# Side-chain replacements in a minibinder against a macro domain protein

The target is a macro domain-containing protein from Candidatus Thorarchaeota.

Target sequence: MEYHSVGGIEVSVILGRFDDSELDLVVKAPDIPLGITTGGVIGSGRTVGGLGITIKEGSSADHVIHWPSISIADPNRRDIIYKATSNALESAERMQATQIGFFTLGFEVARVPSWEVAEEIIKAINDYSTKESNLEKIMLVASSPTQVSSFQYAINNISIISQK

Starting binder sequence: SSSSEEETLEEKRERLEKYRKLFNKFFGNDKLEFIVLQLMKRAGKSFSEEDEKKVFKKYGSEEDWEIFQEALKEIESQ

Predicted structure:
Amino acid sequence: MEYHSVGGIEVSVILGRFDDSELDLVVKAPDIPLGITTGGVIGSGRTVGGLGITIKEGSSADHVIHWPSISIADPNRRDIIYKATSNALESAERMQATQIGFFTLGFEVARVPSWEVAEEIIKAINDYSTKESNLEKIMLVASSPTQVSSFQYAINNISIISQK
Amino acid sequence: SSSSEEETLEEKRERLEKYRKLFNKFFGNDKLEFIVLQLMKRAGKSFSEEDEKKVFKKYGSEEDWEIFQEALKEIESQ
């Protein structure tokens, strides 16, 4: 586990599993447990590339948001990641959340370059961090060493990535 | 020297853009992608060719280094 600070918010990069029972809000890929392909669940935003882990009943965060459909073929995928992250942060603010998590399991199956995912998530966190908020901690739960390295890259270079 | 050669923000951005292009050029090669990510993690600081070599010694091979150097030349010539 590696700790960082983005605008006074503690950001942790975690590899693998994380018990989300203590988190107020999480963003996860939709649950596709039995090899189900896209479009199999009413009202879900499932994608072929969005394979997720079932959120535990009663021990899950107070609020669960699913990543929208994202694939490498979408030329707007970076903006979609940014907006989804930003919207989740706004939801967290409305519920006065103090600890939230972004789970990136599924993005490698969607074949989105890991640096794109990390850049957009970190940019949204950085932009949000300019506001007064109750948010104290953000957990970035990566599913691979490549995703961990991509987050470390984006955090280390936030001033270069964010300015324009 | 009393280094008067602090890199400008624009120079750092240009270096990062080169590494982003390299990552995408190597997409599908997990080893080279990971090595390029190690370079990207460090690229916001003063970062020399010698620093690049150290990363390749740690995570790669001389062949990986040669592949990287050729790809970098191609990107810089564009």

Every structure and every effect on binding described here is a computational prediction, not a measurement.

1. Q: Suppose the binder takes lysine in place of Arg20 in helix 1 and phenylalanine in place of Met40 in helix 2. Is that an upgrade for predicted binding?
A: No, a large downgrade. In the starting design, Arg20 forms a salt bridge with target Glu119, both residues rest against target Trp115, and Met40 also meets target Tyr153. The variant cannot be placed reliably on the target. Lysine keeps the charge and phenylalanine stays hydrophobic, so shape may matter, but either replacement could be responsible.

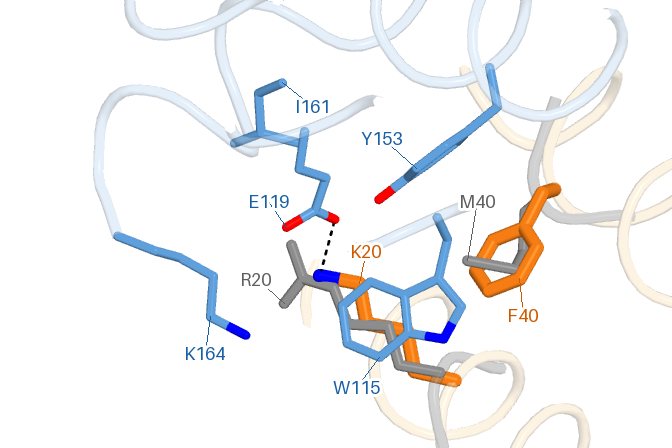
Lysine in place of Arg20 and phenylalanine in place of Met40, with old side chains gray, new ones orange and target residues, including Trp115, Glu119 and Tyr153, blue. Here and below, any dashes link polar atoms that lie close in one sampled model; a bond that most other predictions lack is treated as absent in the text.

2. Q: With glutamate in place of Phe27, in a binder loop, is predicted binding increased, decreased or unchanged?
A: Greatly increased. Phenylalanine only grazes target Arg111 and Pro113, whereas glutamate forms a salt bridge with Arg111. A negative charge probably suits this positive spot better than a loosely placed ring. Elsewhere, binder Phe23 gains contact with target Thr146, and binder Arg13 hydrogen-bonds to the backbone of target Ser162. This variant becomes the working design.

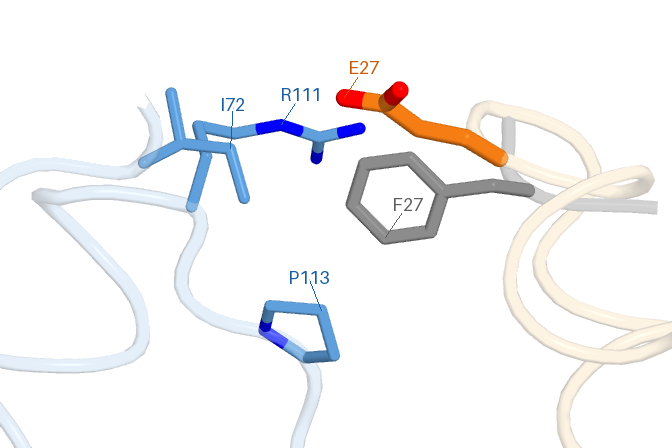
Glutamate in place of Phe27, beside target Arg111 and Pro113.

3. Q: Is the variant with methionine in place of Lys41, in binder helix 2, predicted to bind worse than the working design?
A: Yes, it is worse. Methionine keeps lysine's packing against target Ser149, Gln152 and Tyr153 but loses the hydrogen bond to Gln152. Binder Arg20 also comes near the like-charged target Arg78. Neither change clearly explains the decline.

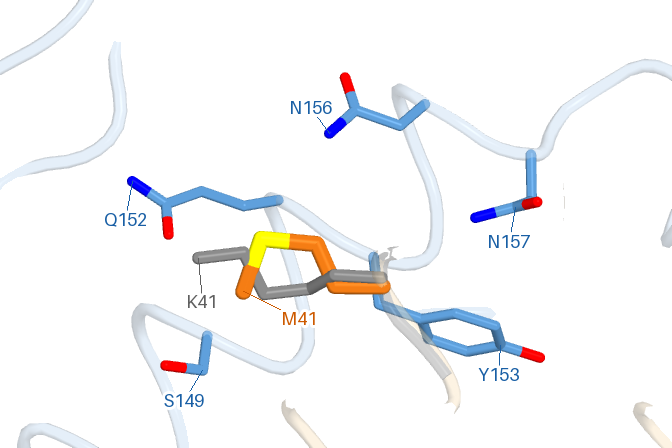
Methionine in place of Lys41, with target Ser149, Gln152 and Tyr153.

4. Q: Suppose tyrosine goes in place of Leu37 in binder helix 2. Does that upgrade modelled binding?
A: No, it is a large downgrade. Leucine sits against target Thr146, Ser149 and Ser150. Tyrosine keeps these contacts and reaches target Trp115, hydrogen-bonding to its backbone, but binder Phe23 loses its packing against target Pro113 and Thr146. The larger ring may crowd its neighbours, costing more than it adds.

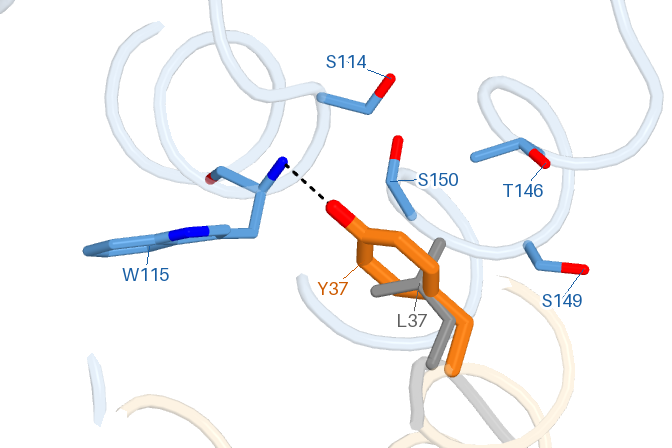
Tyrosine in place of Leu37, among target Trp115, Thr146, Ser149 and Ser150.

5. Q: With tryptophan in place of the binder's Arg20 and glutamate in place of its Leu37, is computed binding increased, decreased or unchanged?
A: Sharply decreased, and no dependable bound arrangement emerges. Tryptophan cannot reproduce arginine's salt bridge with target Glu119, and glutamate puts a charge where leucine packs against target Thr146, Ser149 and Ser150. Either could plausibly disrupt the interface.

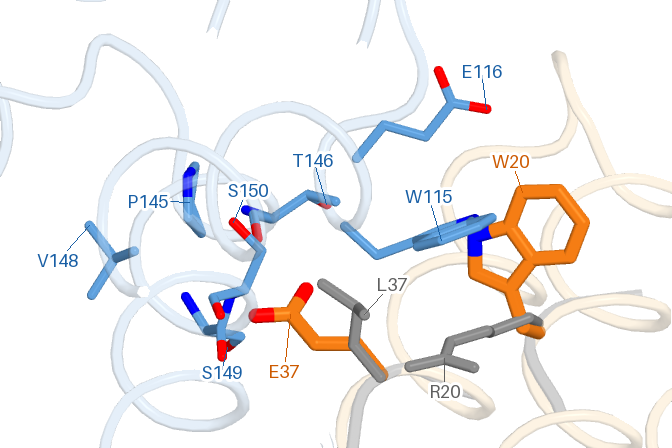
Tryptophan in place of Arg20 and glutamate in place of Leu37, overlaid on the earlier design's pose near target Trp115, Thr146 and Ser149.

6. Q: Is the variant with alanine in place of binder Lys41 expected to bind worse than the working design?
A: Yes, far worse. Alanine still touches target Tyr153 but gives up the packing against target Ser149 and Gln152, the hydrogen bond to Gln152 and a backbone hydrogen bond to target Asn157. A methyl group seems too small to cover this stretch of target helix.

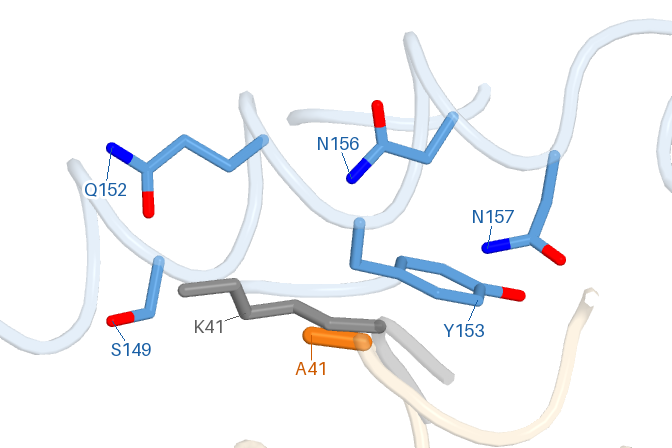
Alanine in place of Lys41, facing target Ser149, Gln152, Tyr153 and Asn157.

7. Q: Suppose binder helix 1 carries aspartate in place of both Leu16 and Asn24. Is that a predicted upgrade for binding?
A: No, a large downgrade. In the working design, Leu16 leans on target Tyr153, while Asn24 touches and hydrogen-bonds to target Trp115. The variant's position on the target is uncertain. Burying carboxylates against aromatic rings is probably costly, although the two effects cannot be separated.

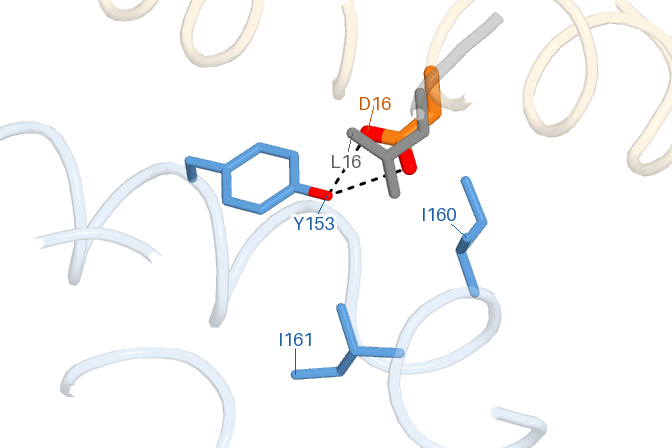
Aspartate in place of Leu16, near target Tyr153, Ile160 and Ile161.

8. Q: With isoleucine in place of Phe23 in binder helix 1 and leucine in place of Lys41, does predicted binding increase, decrease or stay unchanged?
A: It decreases greatly. Phe23 spans target Pro113, Trp115 and Thr146, but isoleucine reaches only Trp115. Leu41 keeps packing against target Gln152 and Tyr153, yet loses target Ser149 and lysine's hydrogen bonds. Binder Arg13 and Asn24 lose hydrogen bonds too. Reduced coverage at either replaced position may contribute.

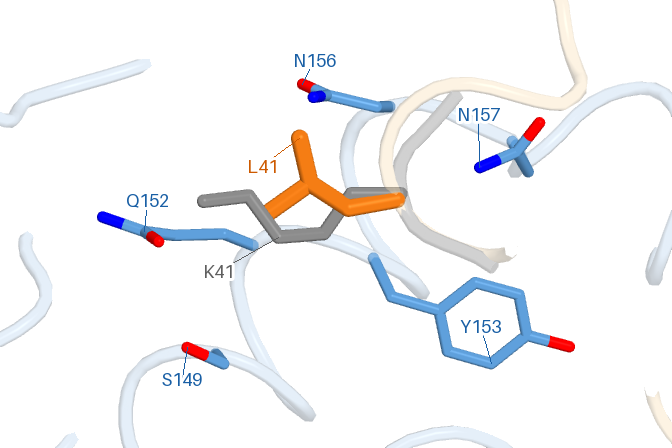
Leucine in place of Lys41, alongside target Ser149, Gln152 and Tyr153.

9. Q: Is modelled binding worse than the working design's with leucine in place of binder Phe23 and glutamate in place of Lys41?
A: Yes, much worse. Leu23 retains only target Trp115. Glu41 packs against target Gln152 and Tyr153 and hydrogen-bonds to target Asn156, but loses lysine's other contacts. The salt bridge from binder Glu27 to target Arg111 disappears, as does the hydrogen bond from binder Asn24 to Trp115. The ring at position 23 may steady these neighbours, though this pairing cannot prove it.

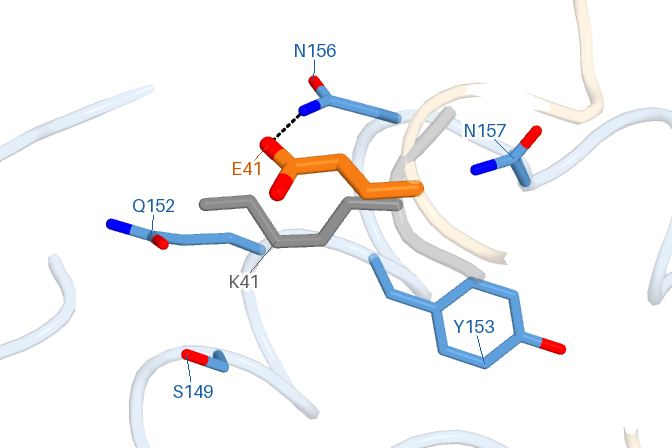
Glutamate in place of Lys41, with target Gln152, Tyr153 and Asn156.

10. Q: Suppose the binder has phenylalanine in place of Arg20 and, in helix 2, histidine in place of Ala43. Is an upgrade in binding expected?
A: No, a large downgrade, with no trustworthy placement on the target. Phenylalanine cannot pair with target Glu119 as arginine does, and histidine adds bulk where alanine just brushes target Asn157 and Ile160. Arg20 again looks important, but each of its replacements comes with a second change.

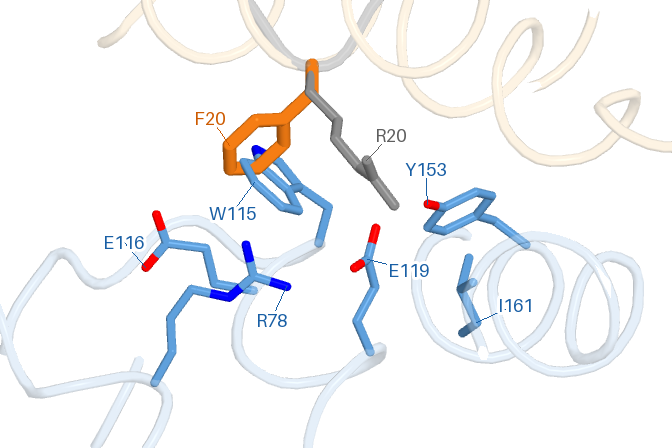
Phenylalanine in place of Arg20, superimposed on the earlier design's pose near target Arg78, Trp115 and Glu119.

11. Q: With isoleucine in place of Lys12 in binder helix 1 and threonine in place of Phe34 in helix 2, is computed binding increased, decreased or unchanged?
A: Decreased. Position 12 contacts target Ile160 either way. Phe34 lies against target Pro145, whereas threonine hardly reaches target Thr146, and binder Gln38 loses its hydrogen bond to target Ser149. The contacts point toward the missing ring, without ruling out an effect of Ile12.

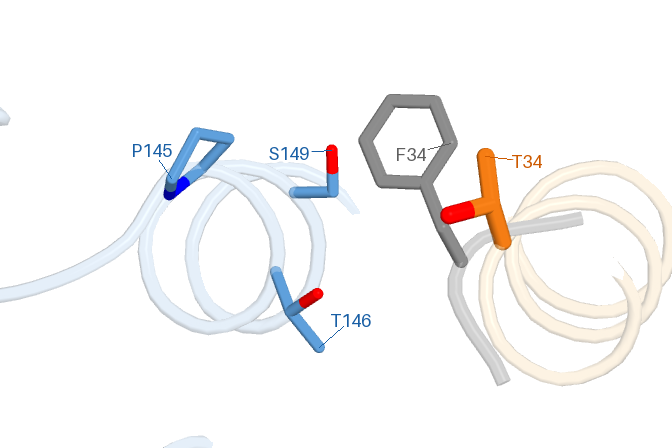
Threonine in place of Phe34, near target Pro145, Thr146 and Ser149.

12. Q: Is the variant with isoleucine in place of both Leu16 and Val55 in the binder predicted to bind worse than the working design?
A: No, it is better. Leu16 meets only target Tyr153, while Ile16 also reaches target Asn157 and Ile160. Position 55, in helix 3, has no consistent target contact before or after. The backbone hydrogen bond of binder Lys41 shifts from target Asn157 to Asn156. Broader packing at position 16 is the likelier explanation, though Ile55 could act indirectly. Both replacements join the working design.

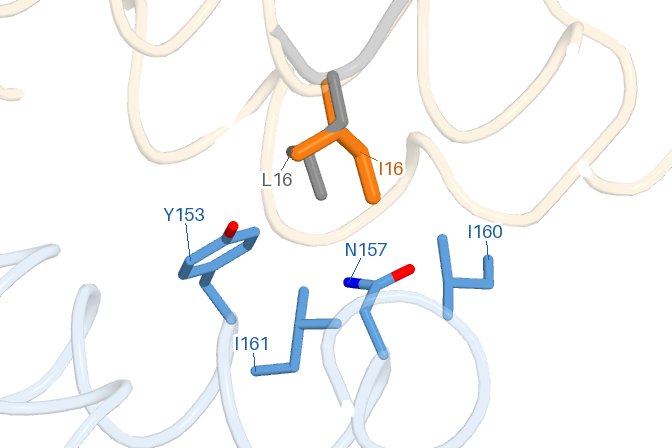
Isoleucine in place of Leu16, beside target Tyr153, Asn157 and Ile160.

13. Q: Suppose tyrosine stands in place of binder Phe23. Is that an upgrade for predicted binding?
A: No, a downgrade. The ring still rests on target Pro113 and Trp115, and tyrosine adds a hydrogen bond to target Ser114, but contact with target Thr146 is lost. The new bond may not repay the lost packing and the cost of stripping water from a hydroxyl group.

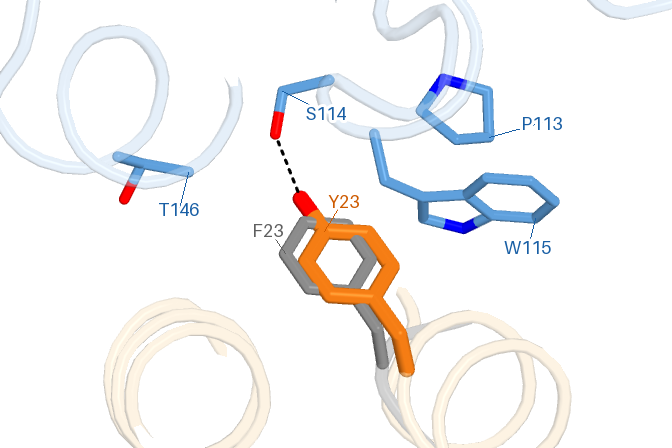
Tyrosine in place of Phe23, with target Pro113, Ser114, Trp115 and Thr146.

14. Q: Does isoleucine in place of binder Lys41 leave modelled binding increased, decreased or unchanged?
A: Essentially unchanged. Isoleucine covers target Ser149, Gln152 and Tyr153 as lysine does, and the backbone hydrogen bond moves from target Asn156 to Asn157. The hydrogen bond to Gln152 is lost, so it appears dispensable. Methionine makes the same contacts in an earlier background yet fares worse, which suggests that shape or rigidity matters. The working design keeps Lys41.

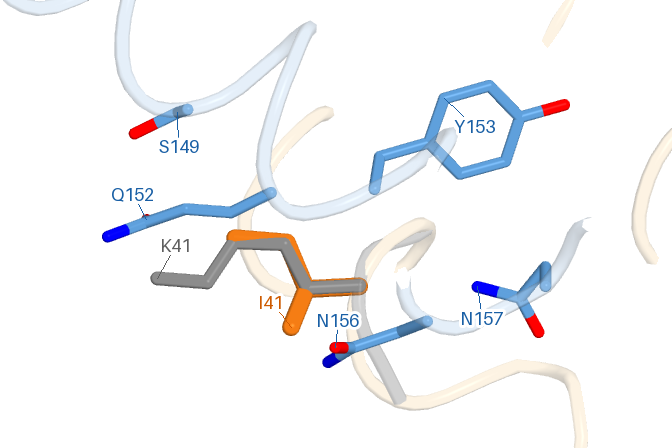
Isoleucine in place of Lys41, facing target Ser149, Gln152 and Tyr153.

15. Q: With valine in place of binder Leu37 and isoleucine in place of Lys41, is predicted binding worse than the working design's?
A: No, it is better. Valine stays against target Ser149 and Ser150 but releases target Thr146, which binder Phe34 now contacts. Ile41 behaves as in variant 14. Since isoleucine alone changes little, valine appears to supply the gain, at least alongside Ile41, perhaps by making room for Phe34. Both replacements are kept.

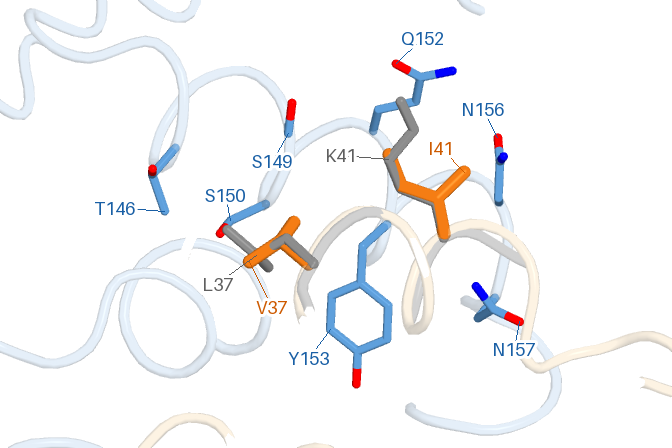
Valine in place of Leu37 and isoleucine in place of Lys41, along target Thr146, Ser149, Ser150, Gln152 and Tyr153.

Variant 15 is the best design overall. It carries Ile16, Glu27, Val37, Ile41 and Ile55, has a confidently modelled interface, and is predicted to bind far better than the starting design.

Final binder sequence: SSSSEEETLEEKRERIEKYRKLFNKFEGNDKLEFIVVQLMIRAGKSFSEEDEKKIFKKYGSEEDWEIFQEALKEIESQ

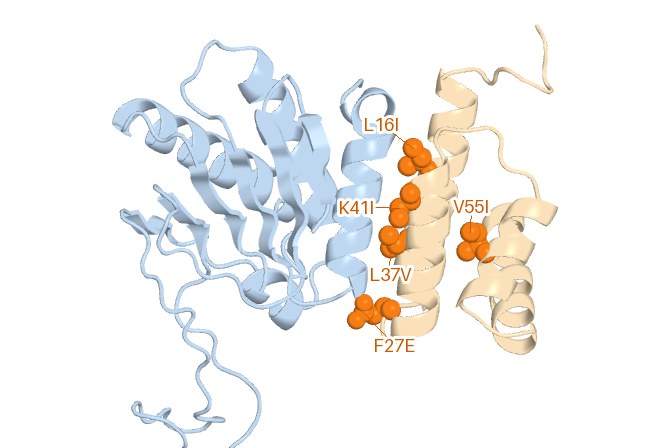
The final complex, with the target pale blue, the binder pale orange and side chains that differ from the start as orange spheres.

The predictions favor a binder that packs around target Trp115 and Tyr153 and pairs with nearby charges. On the binder, that means phenylalanine at 23, a hydrogen-bonding asparagine at 24, methionine at 40 and a branched hydrophobic residue at 16, with Arg20 facing target Glu119 and Glu27 facing target Arg111. Along binder helix 2, they favor a ring at 34, compact valine at 37, and isoleucine or lysine at 41. Support for binder positions 16, 20, 24, 34 and 40 is less direct, because these change only in paired replacements.

The predictions disfavor tyrosine at binder positions 23 and 37, and alanine or methionine at 41. More tentatively, they argue against replacing Arg20, removing the rings at 23 and 34, or putting acidic side chains at the packed positions 16, 24, 37 and 41.